Engineer: The target is a bacterial EthD domain-containing protein: MIKISYIMRRLPELSREEFQAYWSEKHPQAVPADAFQTLGVKRYVQVLPLDTAARDLVIGPRTGLVESFDGVAELWVESEEALLRDWSDEKAKEYLKIFFEDEKNFIDWTRSTILVSKENVVMA
The starting minibinder is: SKKELRRRMMERFLSGIQSLVESGHYQSALLLVFLYLSSSDATREDRIEFGRRVLEIVKNAPEDFRKEVAEEIKKKVNQ

Backbone model:
Amino acid sequence: MIKISYIMRRLPELSREEFQAYWSEKHPQAVPADAFQTLGVKRYVQVLPLDTAARDLVIGPRTGLVESFDGVAELWVESEEALLRDWSDEKAKEYLKIFFEDEKNFIDWTRSTILVSKENVVMA
Amino acid sequence: SKKELRRRMMERFLSGIQSLVESGHYQSALLLVFLYLSSSDATREDRIEFGRRVLEIVKNAPEDFRKEVAEEIKKKVNQ
Repeated sequence: MIKISYIMRRLPELSREEFQAYWSEKHPQAVPADAFQTLGVKRYVQVLPLDTAARDLVIGPRTGLVESFDGVAELWVESEEALLRDWSDEKAKEYLKIFFEDEKNFIDWTRSTILVSKENVVMA
Repeated sequence: SKKELRRRMMERFLSGIQSLVESGHYQSALLLVFLYLSSSDATREDRIEFGRRVLEIVKNAPEDFRKEVAEEIKKKVNQ
């Protein structure tokens, strides 16, 4: 499995609550229900940051950490080969175009990043 | 600035297309061509410049692939 981690910061005009509401309510409606299957996504998780005392405890004595992110989209695909597949399918291409355009409504691309990764399970 | 962001976006796509062409992943490279040319952030001038630079990147790739790239550019620059 390959994991895609989209580590996002919100547009500056949005509150975190507005970002998370758009992400949970509006963004999934931008594409048909078969979008994840069409794109080969095996699992999709929305990671929602906590801004509570628990966060402060986990950060502990660390200083100089970069500004907090507003969410992480975690997506799993079968393999790198699945990502490098034949993309001539017009439906899949159109879904990708829609996702990228809709992201402009809530994600600040200039302050976000993406990891394409393998997982190494150290403790299960 | 928005102009600088469009320039950085173009450079990232061109770098990705170059890498995919060098590794022989031609259909993935075509996906990046499609996605850039379909972006609402790219101006007509940006699409023309991108098209010229992509054609240079693919100049030594298989002829059928080069034709597919040229056709995608022609379609999207004229829209």

Analyst: Every structure and effect on binding here comes from computation, not experiment.

Engineer: What does Leu20Asn/Gln27Glu/Ser28Arg/Leu31Met do to the binder?

Analyst: It scores far below the starting design, with no reliable pose. Originally, Ser28 hydrogen-bonds to the backbone of the target's Leu84, Gln27 meets its Asp86, and Leu31 rests against its Trp87, Lys93 and Leu96. Glutamate near Asp86 might be repelled, but no single substitution can be blamed.

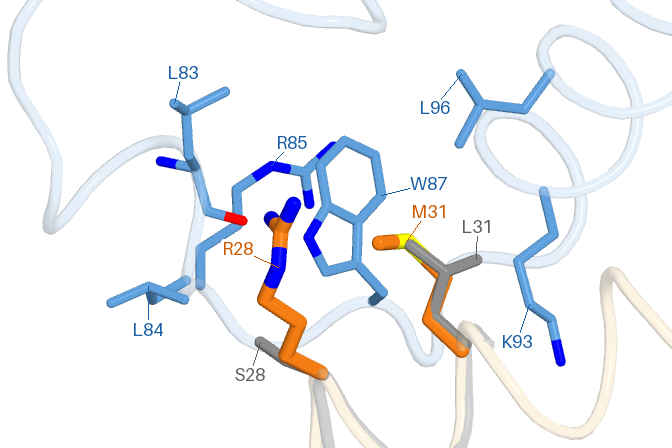
Ser28Arg/Leu31Met overlaid on the earlier pose near Leu84, Trp87 and Leu96, with old side chains gray, new ones orange and target residues blue. Here and below, any dashes link polar atoms that lie close in one sampled model; a bond that most other predictions lack is treated as absent in the text.

Engineer: And Phe34Gln, in helix 2?

Analyst: Predicted affinity falls, and the pose is uncertain. Phe34 lies against the target's Lys93, whose hydrocarbon stem may suit a ring better than a polar amide.

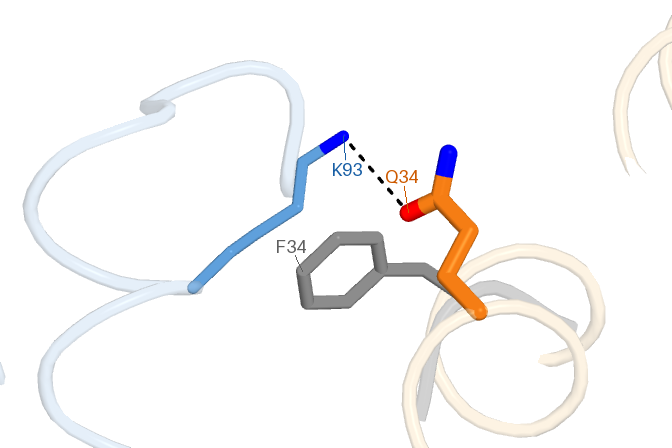
Phe34Gln beside the target's Lys93.

Engineer: What about Ser39Asp, in the loop after helix 2?

Analyst: Predicted binding is far stronger, making this the current lead. Serine only grazes the target's Glu101 and Lys104. Aspartate forms a salt bridge with Lys104 and touches Phe100, apparently outweighing the like charge of nearby Glu101. The binder's Leu35 also gains contact with the target's Lys97.

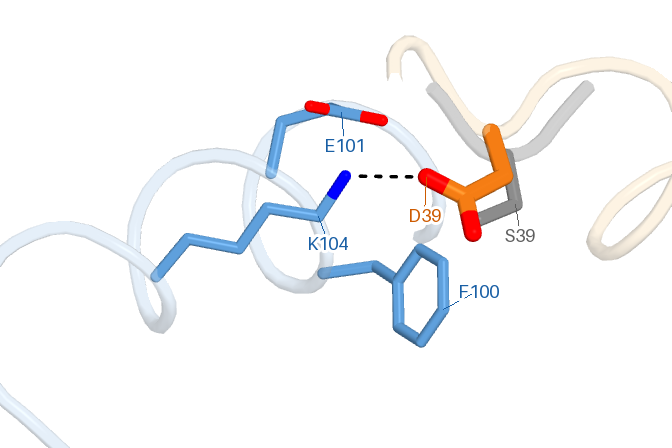
Ser39Asp with the target's Phe100, Glu101 and Lys104.

Engineer: Does Arg47Lys, in helix 3, matter?

Analyst: It scores about level with the current lead and is not kept. Both side chains are positive, and neither steadily contacts the target.

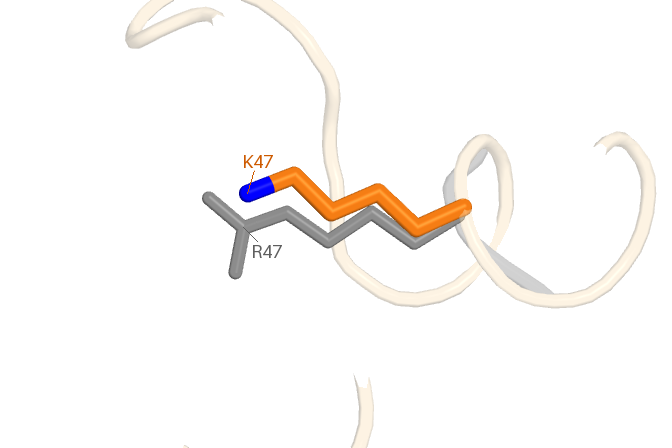
Arg47Lys, with no target residue close enough to show.

Engineer: How does Leu5Tyr/Gln27Pro/Asp39Thr fare?

Analyst: This mutant scores below the current lead. Tyr5 and Pro27 preserve contacts with the target's Thr110 and Asp86, respectively. Thr39 hydrogen-bonds to its Glu101 and Lys104, but neutral threonine cannot form the salt bridge, a plausible cause among several changes.

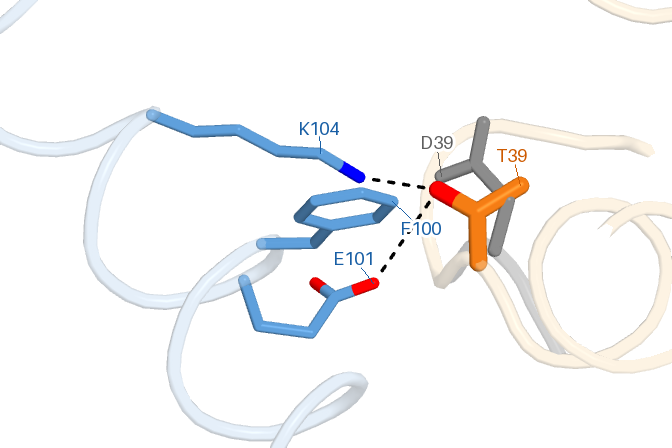
Asp39Thr near the target's Phe100, Glu101 and Lys104.

Engineer: What happens with Leu30Pro/Phe34Tyr/Val77Ile?

Analyst: Predicted affinity rises, and all three enter the current lead. Positions 30 and 77 have no steady target contact before or after. Tyr34 keeps the ring against the target's Lys93 but loses Lys97, while the binder's Ser28 trades its hydrogen bond to the target's Leu84 for packing. These contacts don't explain the gain.

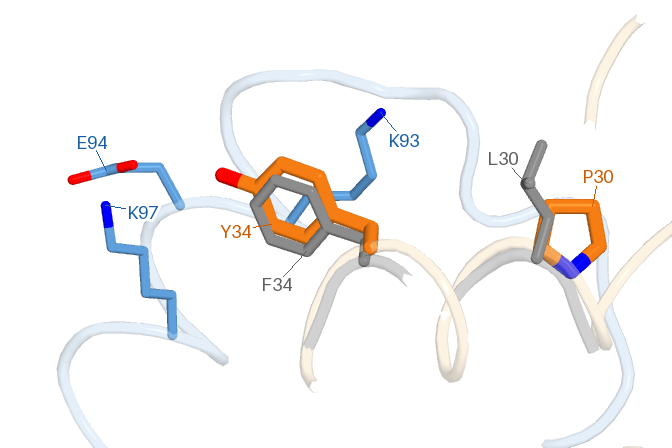
Phe34Tyr/Leu30Pro with the target's Lys93, Glu94 and Lys97.

Engineer: And Tyr26His/Pro30Leu/Tyr34Phe/Asp39Ser?

Analyst: Predicted binding is much weaker. Positions 26 and 30 still lack steady target contacts, and Phe34 regains the target's Lys97. Ser39 offers its Lys104 a hydrogen bond in place of the salt bridge, which probably contributes to the drop.

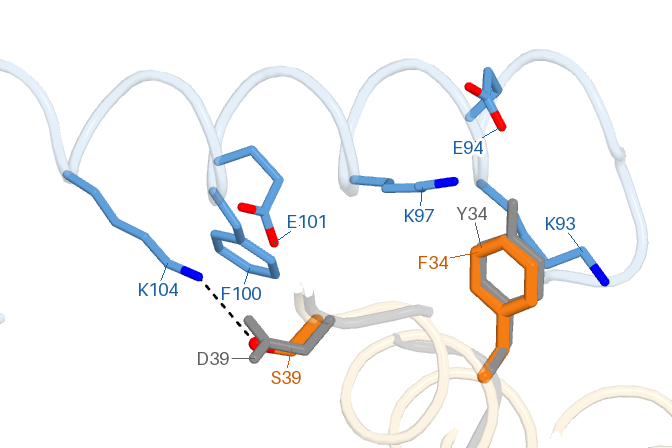
Tyr34Phe/Asp39Ser near the target's Lys93, Lys97, Glu101 and Lys104.

Engineer: What does Leu31Trp do in helix 2?

Analyst: Predicted affinity falls sharply. Like leucine, tryptophan sits against the target's Trp87 and Leu96, but the binder's Leu35 loses its contact with Leu96. The large ring may crowd a hydrophobic patch that leucine fits well.

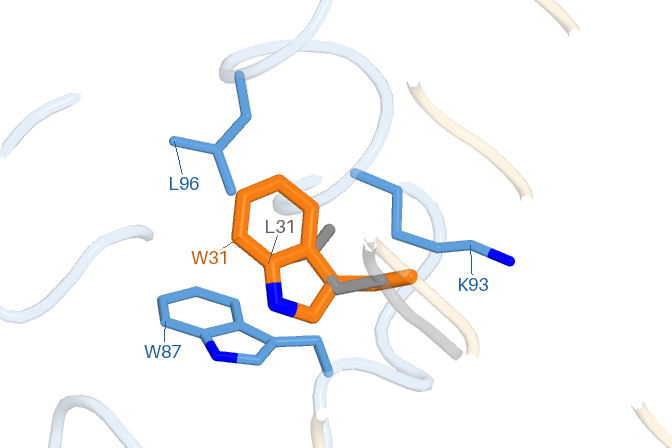
Leu31Trp among the target's Trp87, Lys93 and Leu96.

Engineer: How about Ser15Arg, in helix 1?

Analyst: Predicted binding is essentially unchanged, so the current lead stays. Neither residue steadily touches the target, leaving the added charge without an evident partner.

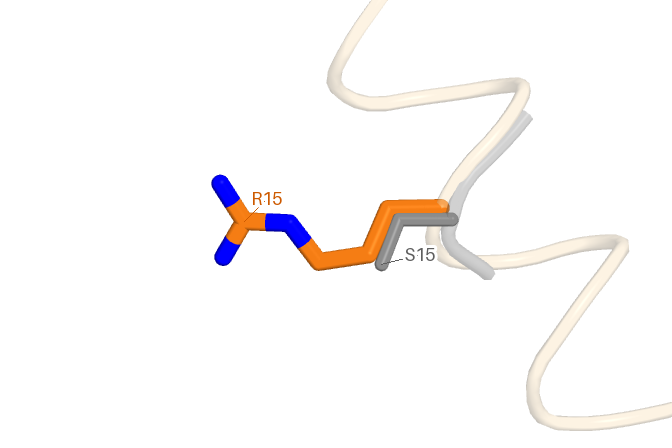
Ser15Arg, with no target residue in range.

Engineer: And Ser28Ile, early in helix 2?

Analyst: It scores far below the current lead. Both residues contact the target's Leu84, and the binder's Leu31 even regains the target's Lys93, so the contacts give no clear reason. A branched side chain may be too bulky beside this target loop.

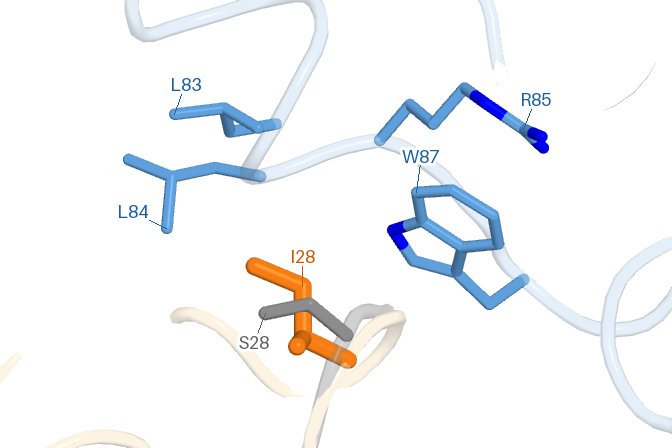
Ser28Ile beside the target's Leu83, Leu84, Arg85 and Trp87.

Engineer: What comes of Ser40Arg, in the loop after helix 2?

Analyst: Predicted binding is weaker. Ser40 hydrogen-bonds to the target's Glu101, through both backbone and side chain, and to its Lys104. Arginine loses those bonds and brings positive charge close to Lys104; both effects probably hurt.

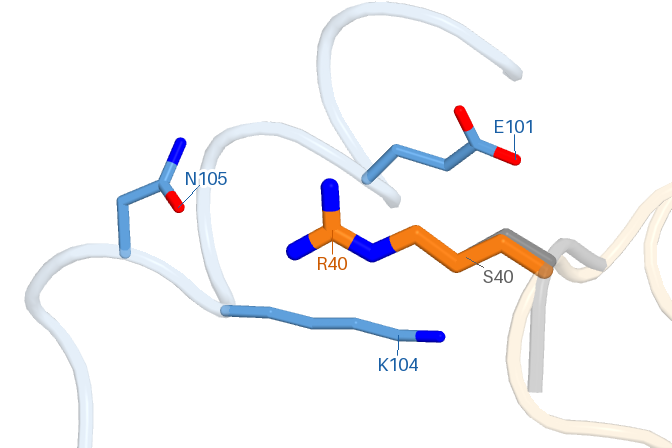
Ser40Arg near the target's Glu101, Lys104 and Asn105.

Engineer: What about Phe13Arg/Leu20Phe/Ser28Thr/Leu31Gln?

Analyst: Predicted affinity drops steeply, and no dependable pose emerges. In the current lead, Phe13 meets the target's Phe100, Ser28 and marginally Leu20 meet its Leu84, and Leu31 meets its Trp87 and Leu96. Polar replacements at 13 and 31 could spoil hydrophobic packing, though their effects can't be separated from the rest.

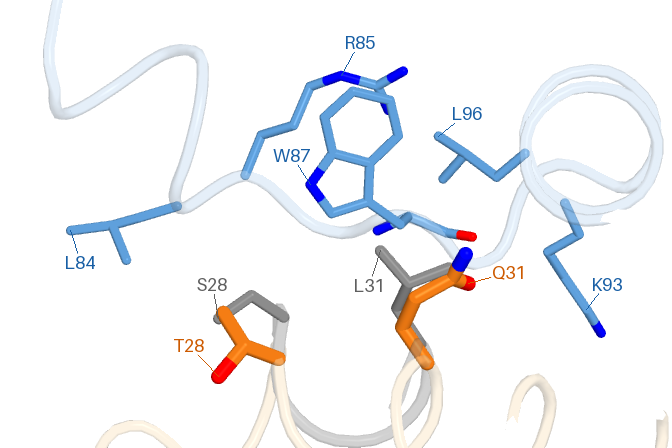
Leu31Gln/Ser28Thr with the target's Leu84, Trp87 and Leu96.

Engineer: How does Phe13Tyr/Gln18Arg/Ser23Ala/Arg47Lys compare?

Analyst: It scores above the current lead and replaces it. Tyr13 only brushes the target's Phe100, where phenylalanine sat against it, and the other positions have no steady target contact either way. The binder's Leu31 regains the target's Lys93, but that hardly explains the gain. Arg47Lys alone made little difference earlier.

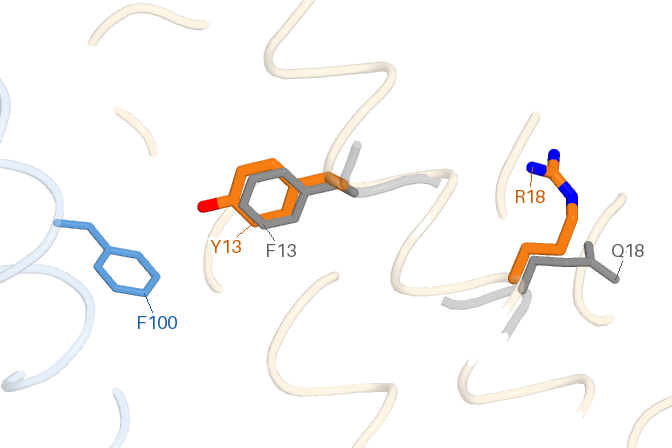
Phe13Tyr/Gln18Arg with the target's Phe100.

Engineer: And His25Trp/Gln27Tyr/Leu31Ala/Ser40Asn?

Analyst: Predicted binding is far weaker. Trp25 keeps the target's Leu84 and adds its Glu81, and Asn40 preserves hydrogen bonding to its Glu101. However, Tyr27 only skims the target's Asp86 and Trp87, while Ala31 retains Trp87 but loses Lys93 and Leu96. Alanine may be too short for that patch, although it isn't tested alone.

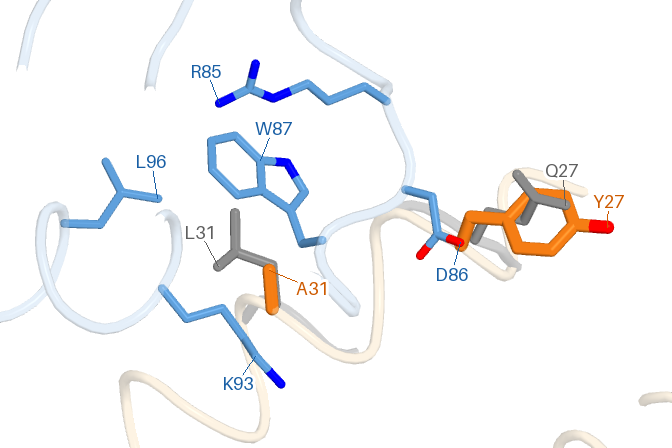
Leu31Ala/Gln27Tyr near the target's Asp86, Trp87, Lys93 and Leu96.

Engineer: What does Arg7Lys/Tyr13Phe/Tyr34Phe/Lys76Arg give?

Analyst: The mutant scores below the current lead. Lys7, like the arginine it replaces, has no steady target contact, and Phe13 loses the faint one with the target's Phe100. Phe34 adds the target's Lys97, and Arg76 grazes its Glu90. The contacts leave the decline unexplained, though both tyrosines removed here arrived in improved mutants.

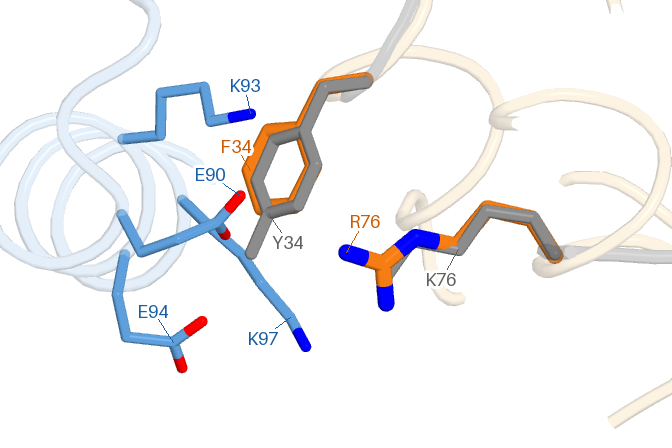
Tyr34Phe/Lys76Arg with the target's Glu90, Lys93 and Lys97.

Engineer: And Asp39Ser alone?

Analyst: Predicted affinity falls a long way. The salt bridge to the target's Lys104 becomes a hydrogen bond. This mirrors the gain from Ser39Asp and suggests that the negative charge matters, even with the target's Glu101 nearby.

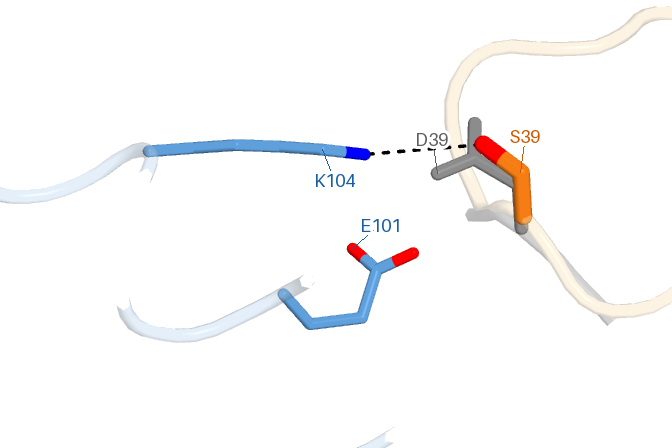
Asp39Ser beside the target's Glu101 and Lys104.

Engineer: Which design is best overall?

Analyst: The current lead, carrying Phe13Tyr/Gln18Arg/Ser23Ala/Leu30Pro/Phe34Tyr/Ser39Asp/Arg47Lys/Val77Ile, scores far above the start and has a confidently predicted interface. Its sequence is: SKKELRRRMMERYLSGIRSLVEAGHYQSAPLLVYLYLSDSDATREDKIEFGRRVLEIVKNAPEDFRKEVAEEIKKKINQ

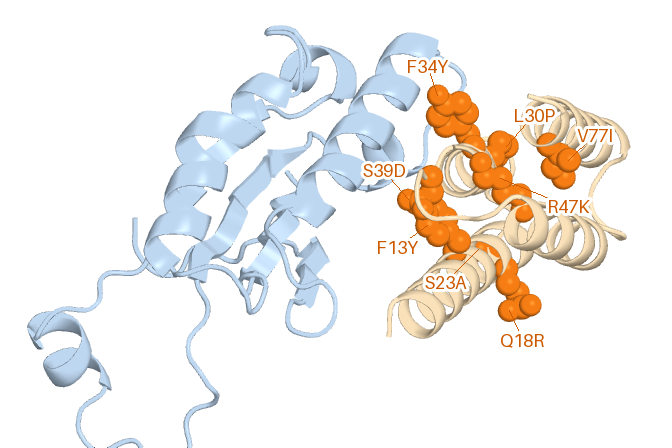
The final complex, with the target pale blue, the binder pale orange and side chains that differ from the start as orange spheres.

Engineer: What does this target want from a binder?

Analyst: The predictions favor an acidic loop facing the target's Lys104. The binder's Asp39 has the clearest support, Asp41 makes another salt bridge there, and Ser40 hydrogen-bonds to the target's Glu101.

Along helix 2, they favor moderately sized hydrophobic side chains: Leu31 against the target's Trp87, Lys93 and Leu96, and Leu35, never varied, against its Leu96, Lys97 and Phe100. An aromatic ring at binder position 34 suits the target's Lys93, and a small serine at 28 suits its Leu84. The binder's His25, Gln27 and Ser38 complete the interface, without individual tests.

The predictions argue against losing the charge at binder position 39, placing arginine at 40, replacing the ring at 34 with glutamine, or adding bulk at 28 or 31.